# Variants of a minibinder against a Nitrosomonas DUF4375 protein

The target is a DUF4375 domain-containing protein from Nitrosomonas.

Target sequence: MDKKTLCSDWEFSEPSWTPHASNCGDSLIAFIAMSNTAQFFCGITQSAIADCFGTTDLPESAMDAYKAYAPRIHAVAVELIKKGDVHGSGYYLITSELARHYFL

Starting binder sequence: SNIGGVSLEPGMTADEIMDAIIEADEEIRTHPRMRRAFRRLLRDLTERQARARGLPDGSQVLREHLALLLQLAKLFARRYRRQ

The predicted pose of the binder on its target:
């Protein structure tokens, strides 16, 4: 099975910084994952980025890290979607706990 | 707030905010079938999120994610053209 074929089934919006992500307990880099038939609110918390990618607390630093690691972040989000692992906030959310599992 | 040339007034309904997002995208606003499809997508997506958060409707989700939804419009139009 060709890895490129698996990646081409999904598209992702540009990210948005979300400092008041209700019910997420943290600031969030949000994005939308789109499949052939459905769309999904996804995100990665500021804490998860800081824990795994060693960024400062500044939003610009977190967004730069997102851009550098986007393929890996997107792959984890897709895995959460496929498992149906939706966070209580309604996001397919990469928390610090999940990020440590998948990235470290 | 003024994001991507979109300025939202405090009292706008969810429908009015969706219209503003659509009007900001030249390709979507000028193609009636694409416009209807995207409006349905916006409503379904934001109302699902609102329900998950215990909100009364999608208006707050639309406001909070304005920048993200403007990017979704561009992605949607691109995918729509490929069909």
């Amino acid at each position: 099975m060709d890895k490129k074929t698996l990646c081409s089934d999904w598209e992702f919006s540009e990210p948005s910084w979300t400092p008041h992500a209700s019910n997420c307990g943290d600031s969030l880099i949000a994005f939308i994952a789109m499949s052939n038939t459905a769309q999904f609110f996804c995100g990665i918390t500021q804490s998860a980025i800081a824990d795994c990618f060693g960024t400062t607390d500044l939003p610009e630093s977190a967004m730069d890290a997102y851009k550098a690691y986007a393929p890996r972040i997107h792959a984890v989000a897709v895995e959460l979607i496929k498992k149906g692992d939706v966070h209580g906030s309604g996001y397919y959310l990469i928390t610090s706990e999940l990020a440590r599992h998948y990235f470290l | 707030s003024n994001i991507g040339g979109v300025s939202l007034e405090p009292g706008m309904t969810a429908d009015e905010i969706m219209d503003a997002i659509i009007e900001a995208d030249e390709e979507i606003r000028t193609h009636p079938r694409m416009r209807r499809a995207f409006r349905r997508l916006l409503r379904d997506l934001t109302e699902r999120q609102a329900r998950a958060r215990g909100l009364p409707d999608g208006s707050q989700v639309l406001r909070e994610h304005l920048a993200l939804l403007l990017q979704l419009a561009k992605l949607f139009a691109r995918r729509y053209r490929r069909q």

All structures and outcomes here are computed, with each ranking drawn from a predicted interface and none from an experiment.

## 1. V61L + E64R

The mutant V61L + E64R ranks about the same as the starting design, which remains the baseline. On binder helix 4, Val61 rests against target Phe41, whereas Leu61 finds no steady partner. Position 64 only grazes the target with either charge, which may explain why the reversal is tolerated.

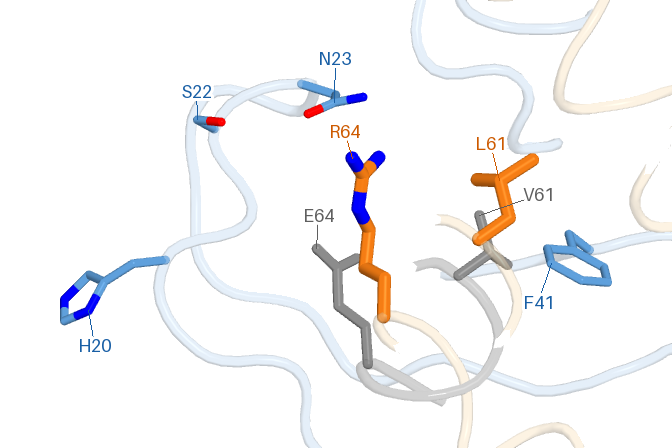
V61L + E64R near target His20, Ser22, Asn23 and Phe41, with old side chains in gray, new ones in orange and target residues in blue. In every panel, a dashed line is a polar contact in that particular model; the text counts only contacts that most of the models share.

## 2. R79H

R79H leaves the rank essentially unchanged and is not kept. Arg79, on helix 4, forms a salt bridge with target Glu11 and a hydrogen bond to the Ser35 backbone. Histidine gives up both, but stays against target Met34 and bonds to the Asn36 backbone, possibly in compensation.

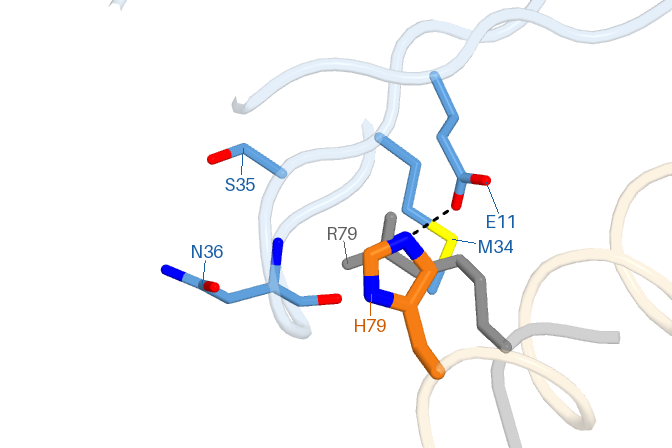
R79H with target Glu11, Met34, Ser35 and Asn36.

## 3. R82N

With R82N, the design ranks level with the baseline, which stands. The shorter, neutral asparagine loses the salt bridge from binder Arg82 to target Glu11 and makes no lasting contact of its own. That charge pair appears dispensable.

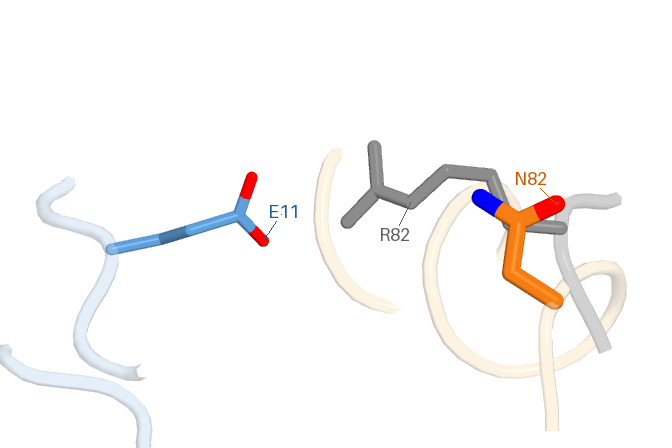
R82N with target Glu11.

## 4. H65N

H65N ranks far higher and becomes the baseline. His65, on helix 4, lies against target Phe41 and Tyr91 and hydrogen-bonds to the tyrosine. Asparagine keeps that bond and the Phe41 contact but no longer presses on Tyr91. A smaller polar group may fit more easily beside these aromatic rings, although no added contact accounts for so large a gain.

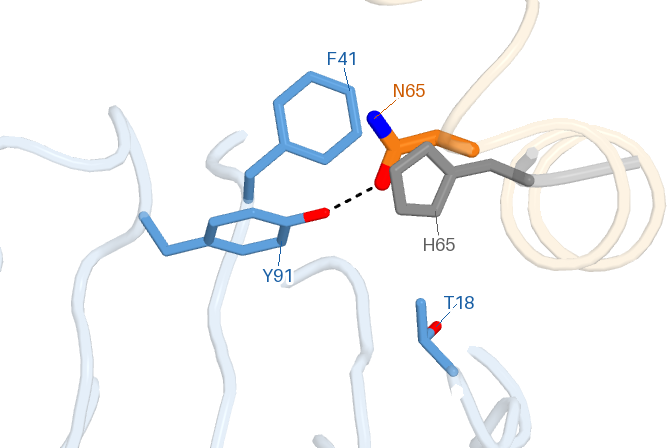
H65N with target Thr18, Phe41 and Tyr91.

## 5. L45F + L69M

The pair L45F + L69M ranks far lower than the new baseline and is dropped. Leu45, on helix 3, covers target strand residues Gln39, Phe40 and Phe41, and phenylalanine extends to Ile32 as well. On helix 4, Met69 meets target Phe41 as leucine does, while Leu68 loses target Ser16. Crowding is plausible, but the effects of the two changes cannot be separated.

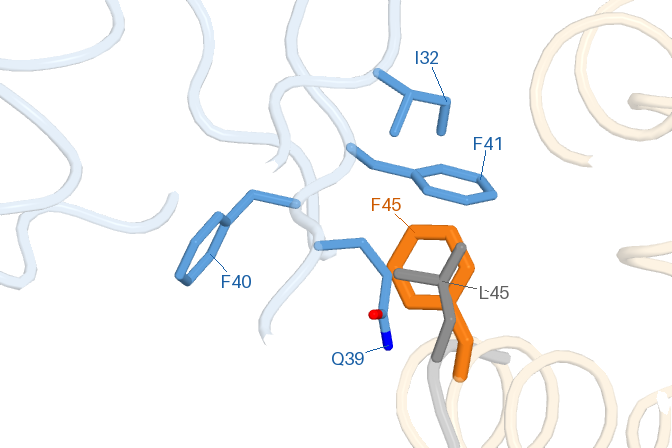
L45F with target Ile32, Gln39, Phe40 and Phe41.

## 6. Q49A

Q49A makes no clear difference to the rank and is not carried forward. Gln49, on helix 3, touches target Phe41 and Gly90 and hydrogen-bonds to the Gly90 backbone. Alanine retains only the Phe41 contact, suggesting that this link to the target loop is optional.

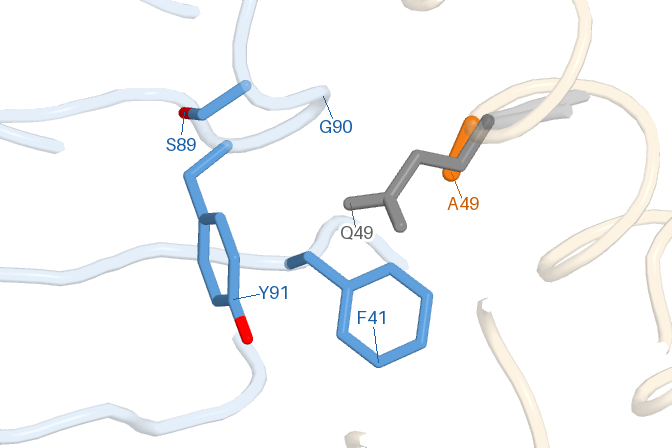
Q49A with target Phe41, Ser89, Gly90 and Tyr91.

## 7. A52Q

A52Q ranks better and joins H65N in the baseline. Ala52, on helix 3, only brushes target Gly90, and glutamine reaches just as lightly toward Val86 too. A longer polar side chain may suit the edge of this loop, but such faint contacts do not establish the cause.

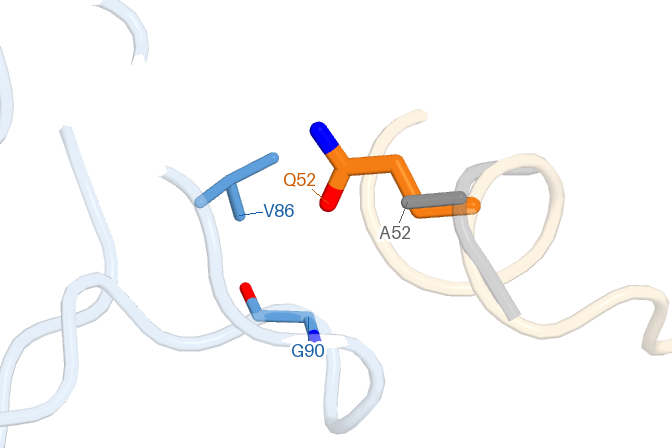
A52Q with target Val86 and Gly90.

## 8. R48M

The R48M mutant ranks on a par with the baseline, so Arg48 stays on helix 3. Methionine cannot donate arginine's hydrogen bond to the target Gln39 backbone and has no stable contact, while binder Gln52 settles against target Val86. The lost bond seems to be minor or readily offset.

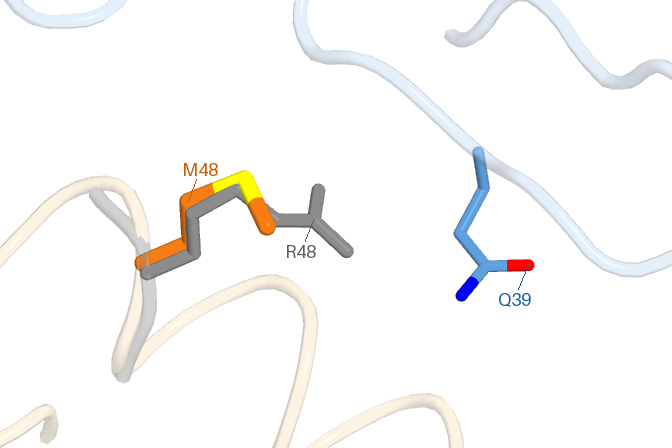
R48M with target Gln39.

## 9. Q49L

Q49L ranks far worse and is discarded. Leucine still touches target Phe41 and Gly90 but cannot bond to the Gly90 backbone. Alanine lacks that bond too and is tolerated, so its loss alone is an unlikely explanation. A branched, nonpolar group may instead fit poorly against the loop's polar backbone, a problem that the small alanine would avoid.

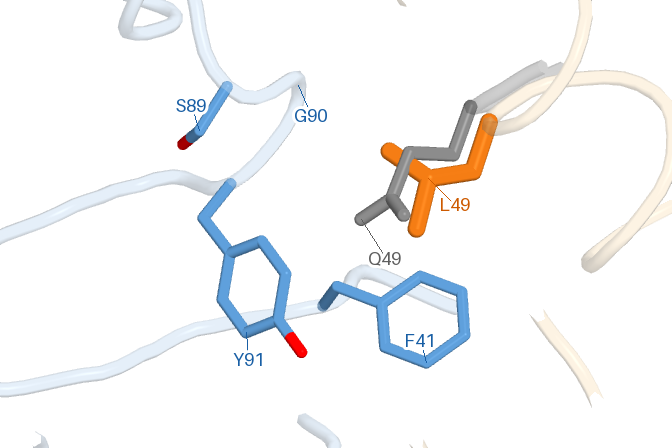
Q49L with target Phe41, Ser89, Gly90 and Tyr91.

## 10. R53Q + L69M

Together, R53Q + L69M rank lower, and neither is kept. Arg53, on helix 3, leans on target Ser89, whereas the shorter glutamine only skims Ser22 and Ser89. Binder Met69 again preserves the contact with target Phe41. The cost could come from looser loop contact, the altered shape at position 69, or both.

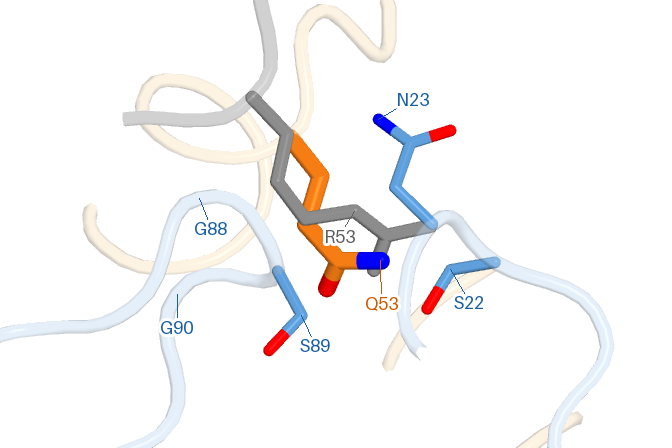
R53Q with target Ser22, Asn23, Gly88, Ser89 and Gly90.

## 11. L45V

On its own, L45V ranks far lower, and Leu45 is retained. Valine reaches target Phe41 but loses leucine's contacts with Gln39 and Phe40. Both residues are hydrophobic, so the difference probably reflects leucine's longer reach across the strand, perhaps along with its greater preference for a helix.

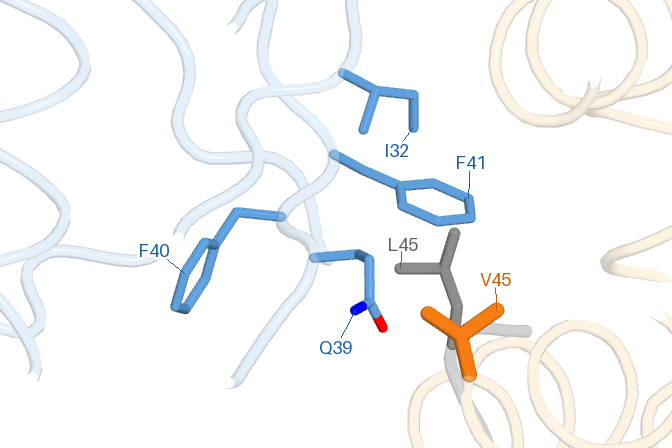
L45V with target Ile32, Gln39, Phe40 and Phe41.

## 12. Q71N + L72F

Q71N + L72F ranks higher, and both helix 4 changes enter the baseline. Asn71 keeps glutamine's contact with target Glu14 and adds hydrogen bonds to the backbone of Glu14 and Pro15. Phe72 stays on target Ile32 and spreads to Gln39. A short amide may align well with the loop while a broad ring covers more of the strands, but neither change can be credited alone.

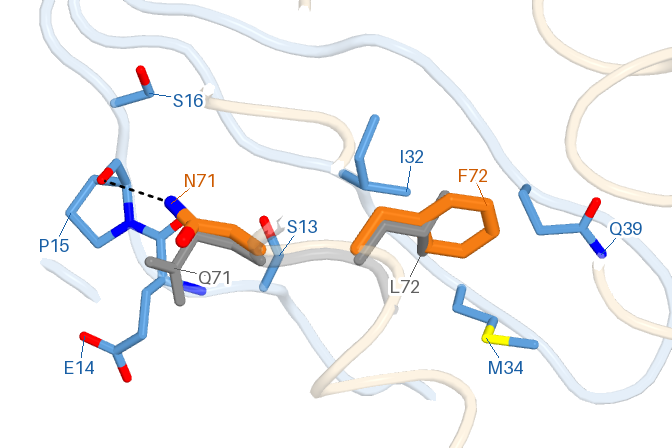
Q71N + L72F with target Glu14, Pro15, Ile32 and Gln39 and their neighbors.

## 13. L45F + R79F

Combining L45F + R79F gives a mutant that ranks far worse and is set aside. Binder Phe45 again adds target Ile32 to its contacts. Phe79 lies against target Met34 and Asn36 without the Glu11 salt bridge, although binder Arg78 now pairs with Glu11. Both mutants containing L45F fall steeply, which suggests excess bulk at position 45, but each carries a second change.

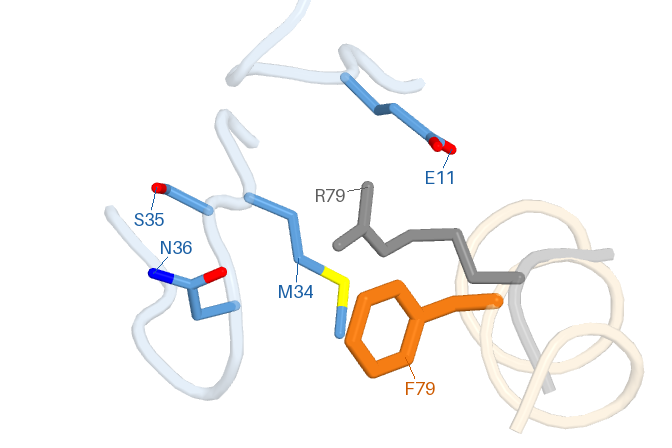
R79F with target Glu11, Met34, Ser35 and Asn36.

## 14. L69W + N71R

The mutant L69W + N71R ranks far lower, leaving the baseline as it is. Binder Trp69 touches target Ile32 in addition to Phe41. Arg71 keeps the hydrogen bond to the target Pro15 backbone but loses the one to Glu14. The large indole may disturb the fit around Phe41, or arginine may be too long for its site.

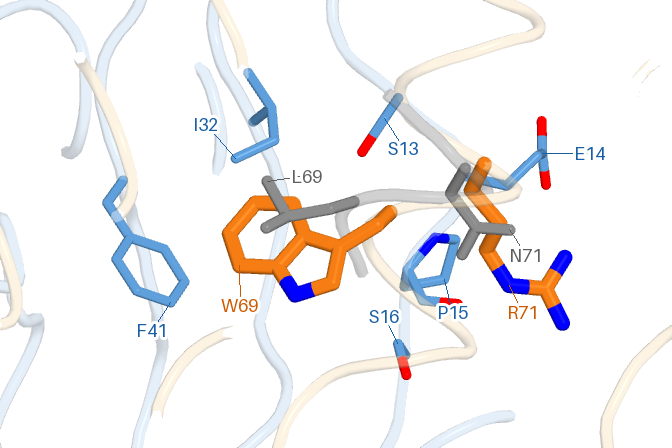
L69W + N71R with target Glu14, Pro15, Ile32 and Phe41 and their neighbors.

## 15. L69R

L69R alone ranks far worse and is not adopted. Arginine still meets target Phe41, but helix 3 loosens: binder Leu45 loses target Phe40, Thr46 loses Phe41, and Arg48 loses its bond to the Gln39 backbone. A long, charged side chain probably suits this hydrophobic site poorly. Every mutant that replaces Leu69 ranks lower, consistent with a preference for leucine's shape, though only this one isolates the position.

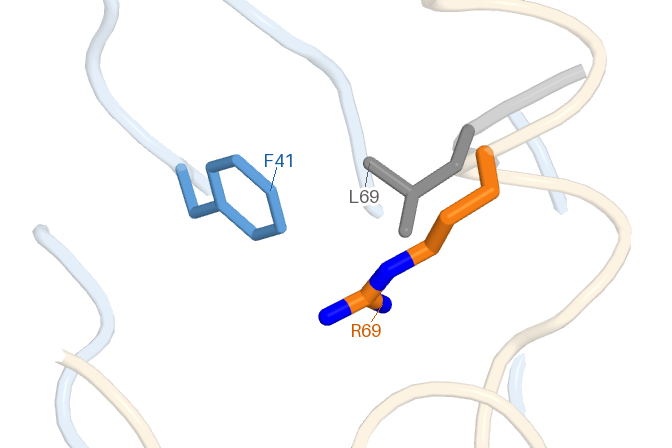
L69R with target Phe41.

## 16. N71T

The rank holds steady with N71T, and Asn71 stays. Threonine preserves the contact and backbone hydrogen bond with target Glu14 while giving up the bond to Pro15. Either short polar residue seems adequate beside this loop.

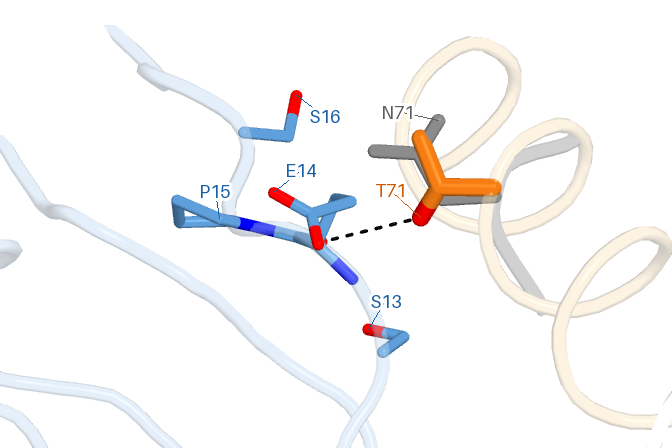
N71T with target Ser13, Glu14, Pro15 and Ser16.

## 17. L41Y + R82H

L41Y + R82H ranks much like the baseline and is not retained. On helix 3, binder Tyr41 keeps leucine's contact with target Gln39, bonds to it through a backbone group and also reaches Met34. Binder His82 loses the salt bridge to target Glu11. The effects could cancel, but the neutral result for R82N suggests that both are small.

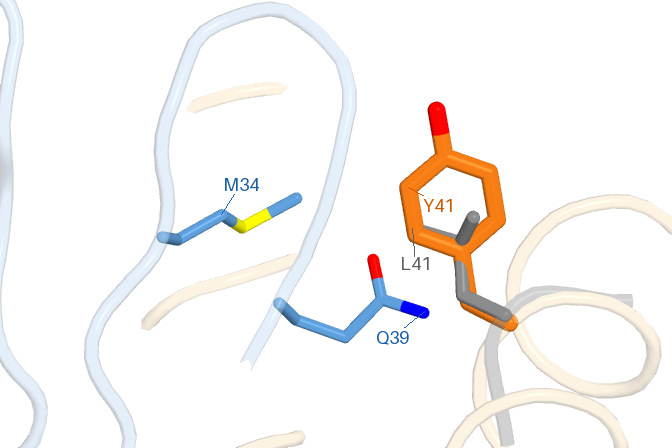
L41Y with target Met34 and Gln39.

## 18. L41A

L41A ranks neither clearly higher nor lower, so the baseline stands. Shortening binder Leu41 to alanine leaves only a glancing contact with target Gln39. Since both smaller and larger side chains are tolerated, this position probably contributes little to the interface.

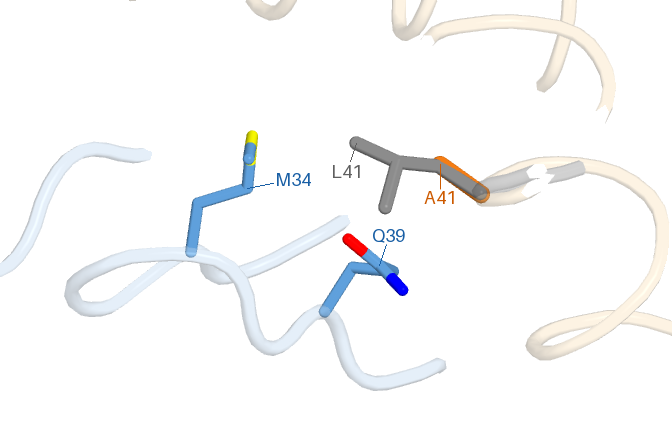
L41A with target Met34 and Gln39.

## 19. R48K

With R48K, the rank is about the same, and the change is not kept. Lysine retains the positive charge but loses the hydrogen bond to the target Gln39 backbone and only grazes Phe40. As with R48M, the design appears to manage without that bond.

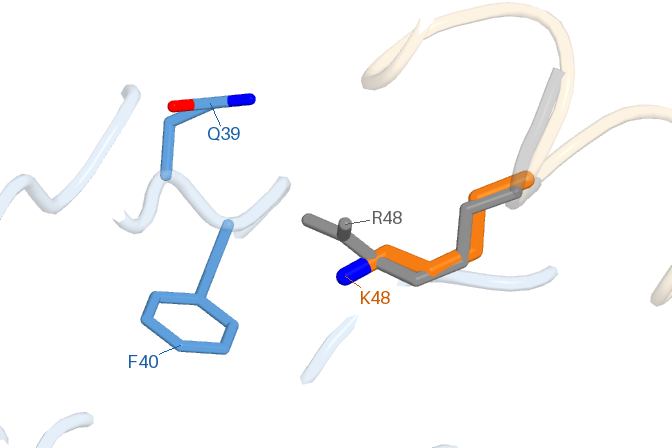
R48K with target Gln39 and Phe40.

## The best design and what the predictions favor

The best design carries A52Q + H65N + Q71N + L72F. It ranks far higher than the start, and its interface is predicted with confidence.

Final binder sequence: SNIGGVSLEPGMTADEIMDAIIEADEEIRTHPRMRRAFRRLLRDLTERQARQRGLPDGSQVLRENLALLLNFAKLFARRYRRQ

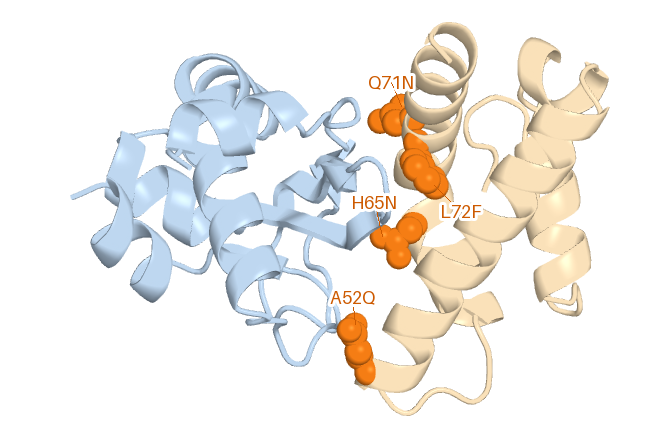
The final complex, with the target in pale blue, the binder in pale orange and the side chains that differ from the start as orange spheres.

The predictions favor closely fitted hydrophobic side chains over the target's strands, especially around Phe41 and Ile32. Leucine is preferred at binder positions 45 and 69. Binder Leu68 also spans the strands, and Leu75 covers target Met34 and the loop from Glu11 to Ser13, although neither is varied here.

Beside this patch, compact polar residues are favored. Binder Asn65, hydrogen-bonded to target Tyr91, gives the largest gain from a single change. Asparagine or threonine at position 71 suits the target backbone at Glu14, in designs that also place Phe72 over target Ile32 and Gln39. Glutamine ranks above alanine at position 52, near target Val86 and Gly90.

The changes to avoid are valine at binder position 45, arginine at 69 and leucine at 49, where glutamine and alanine both serve. Large aromatics at 45 and 69 are also suspect, though tested only in pairs: they touch more of the target, yet their mutants rank far lower. Binder positions 41, 48, 79 and 82 each accept a replacement that removes a contact, so predicted binding appears to depend more on the fit around target Phe41 than on any one outlying salt bridge or hydrogen bond.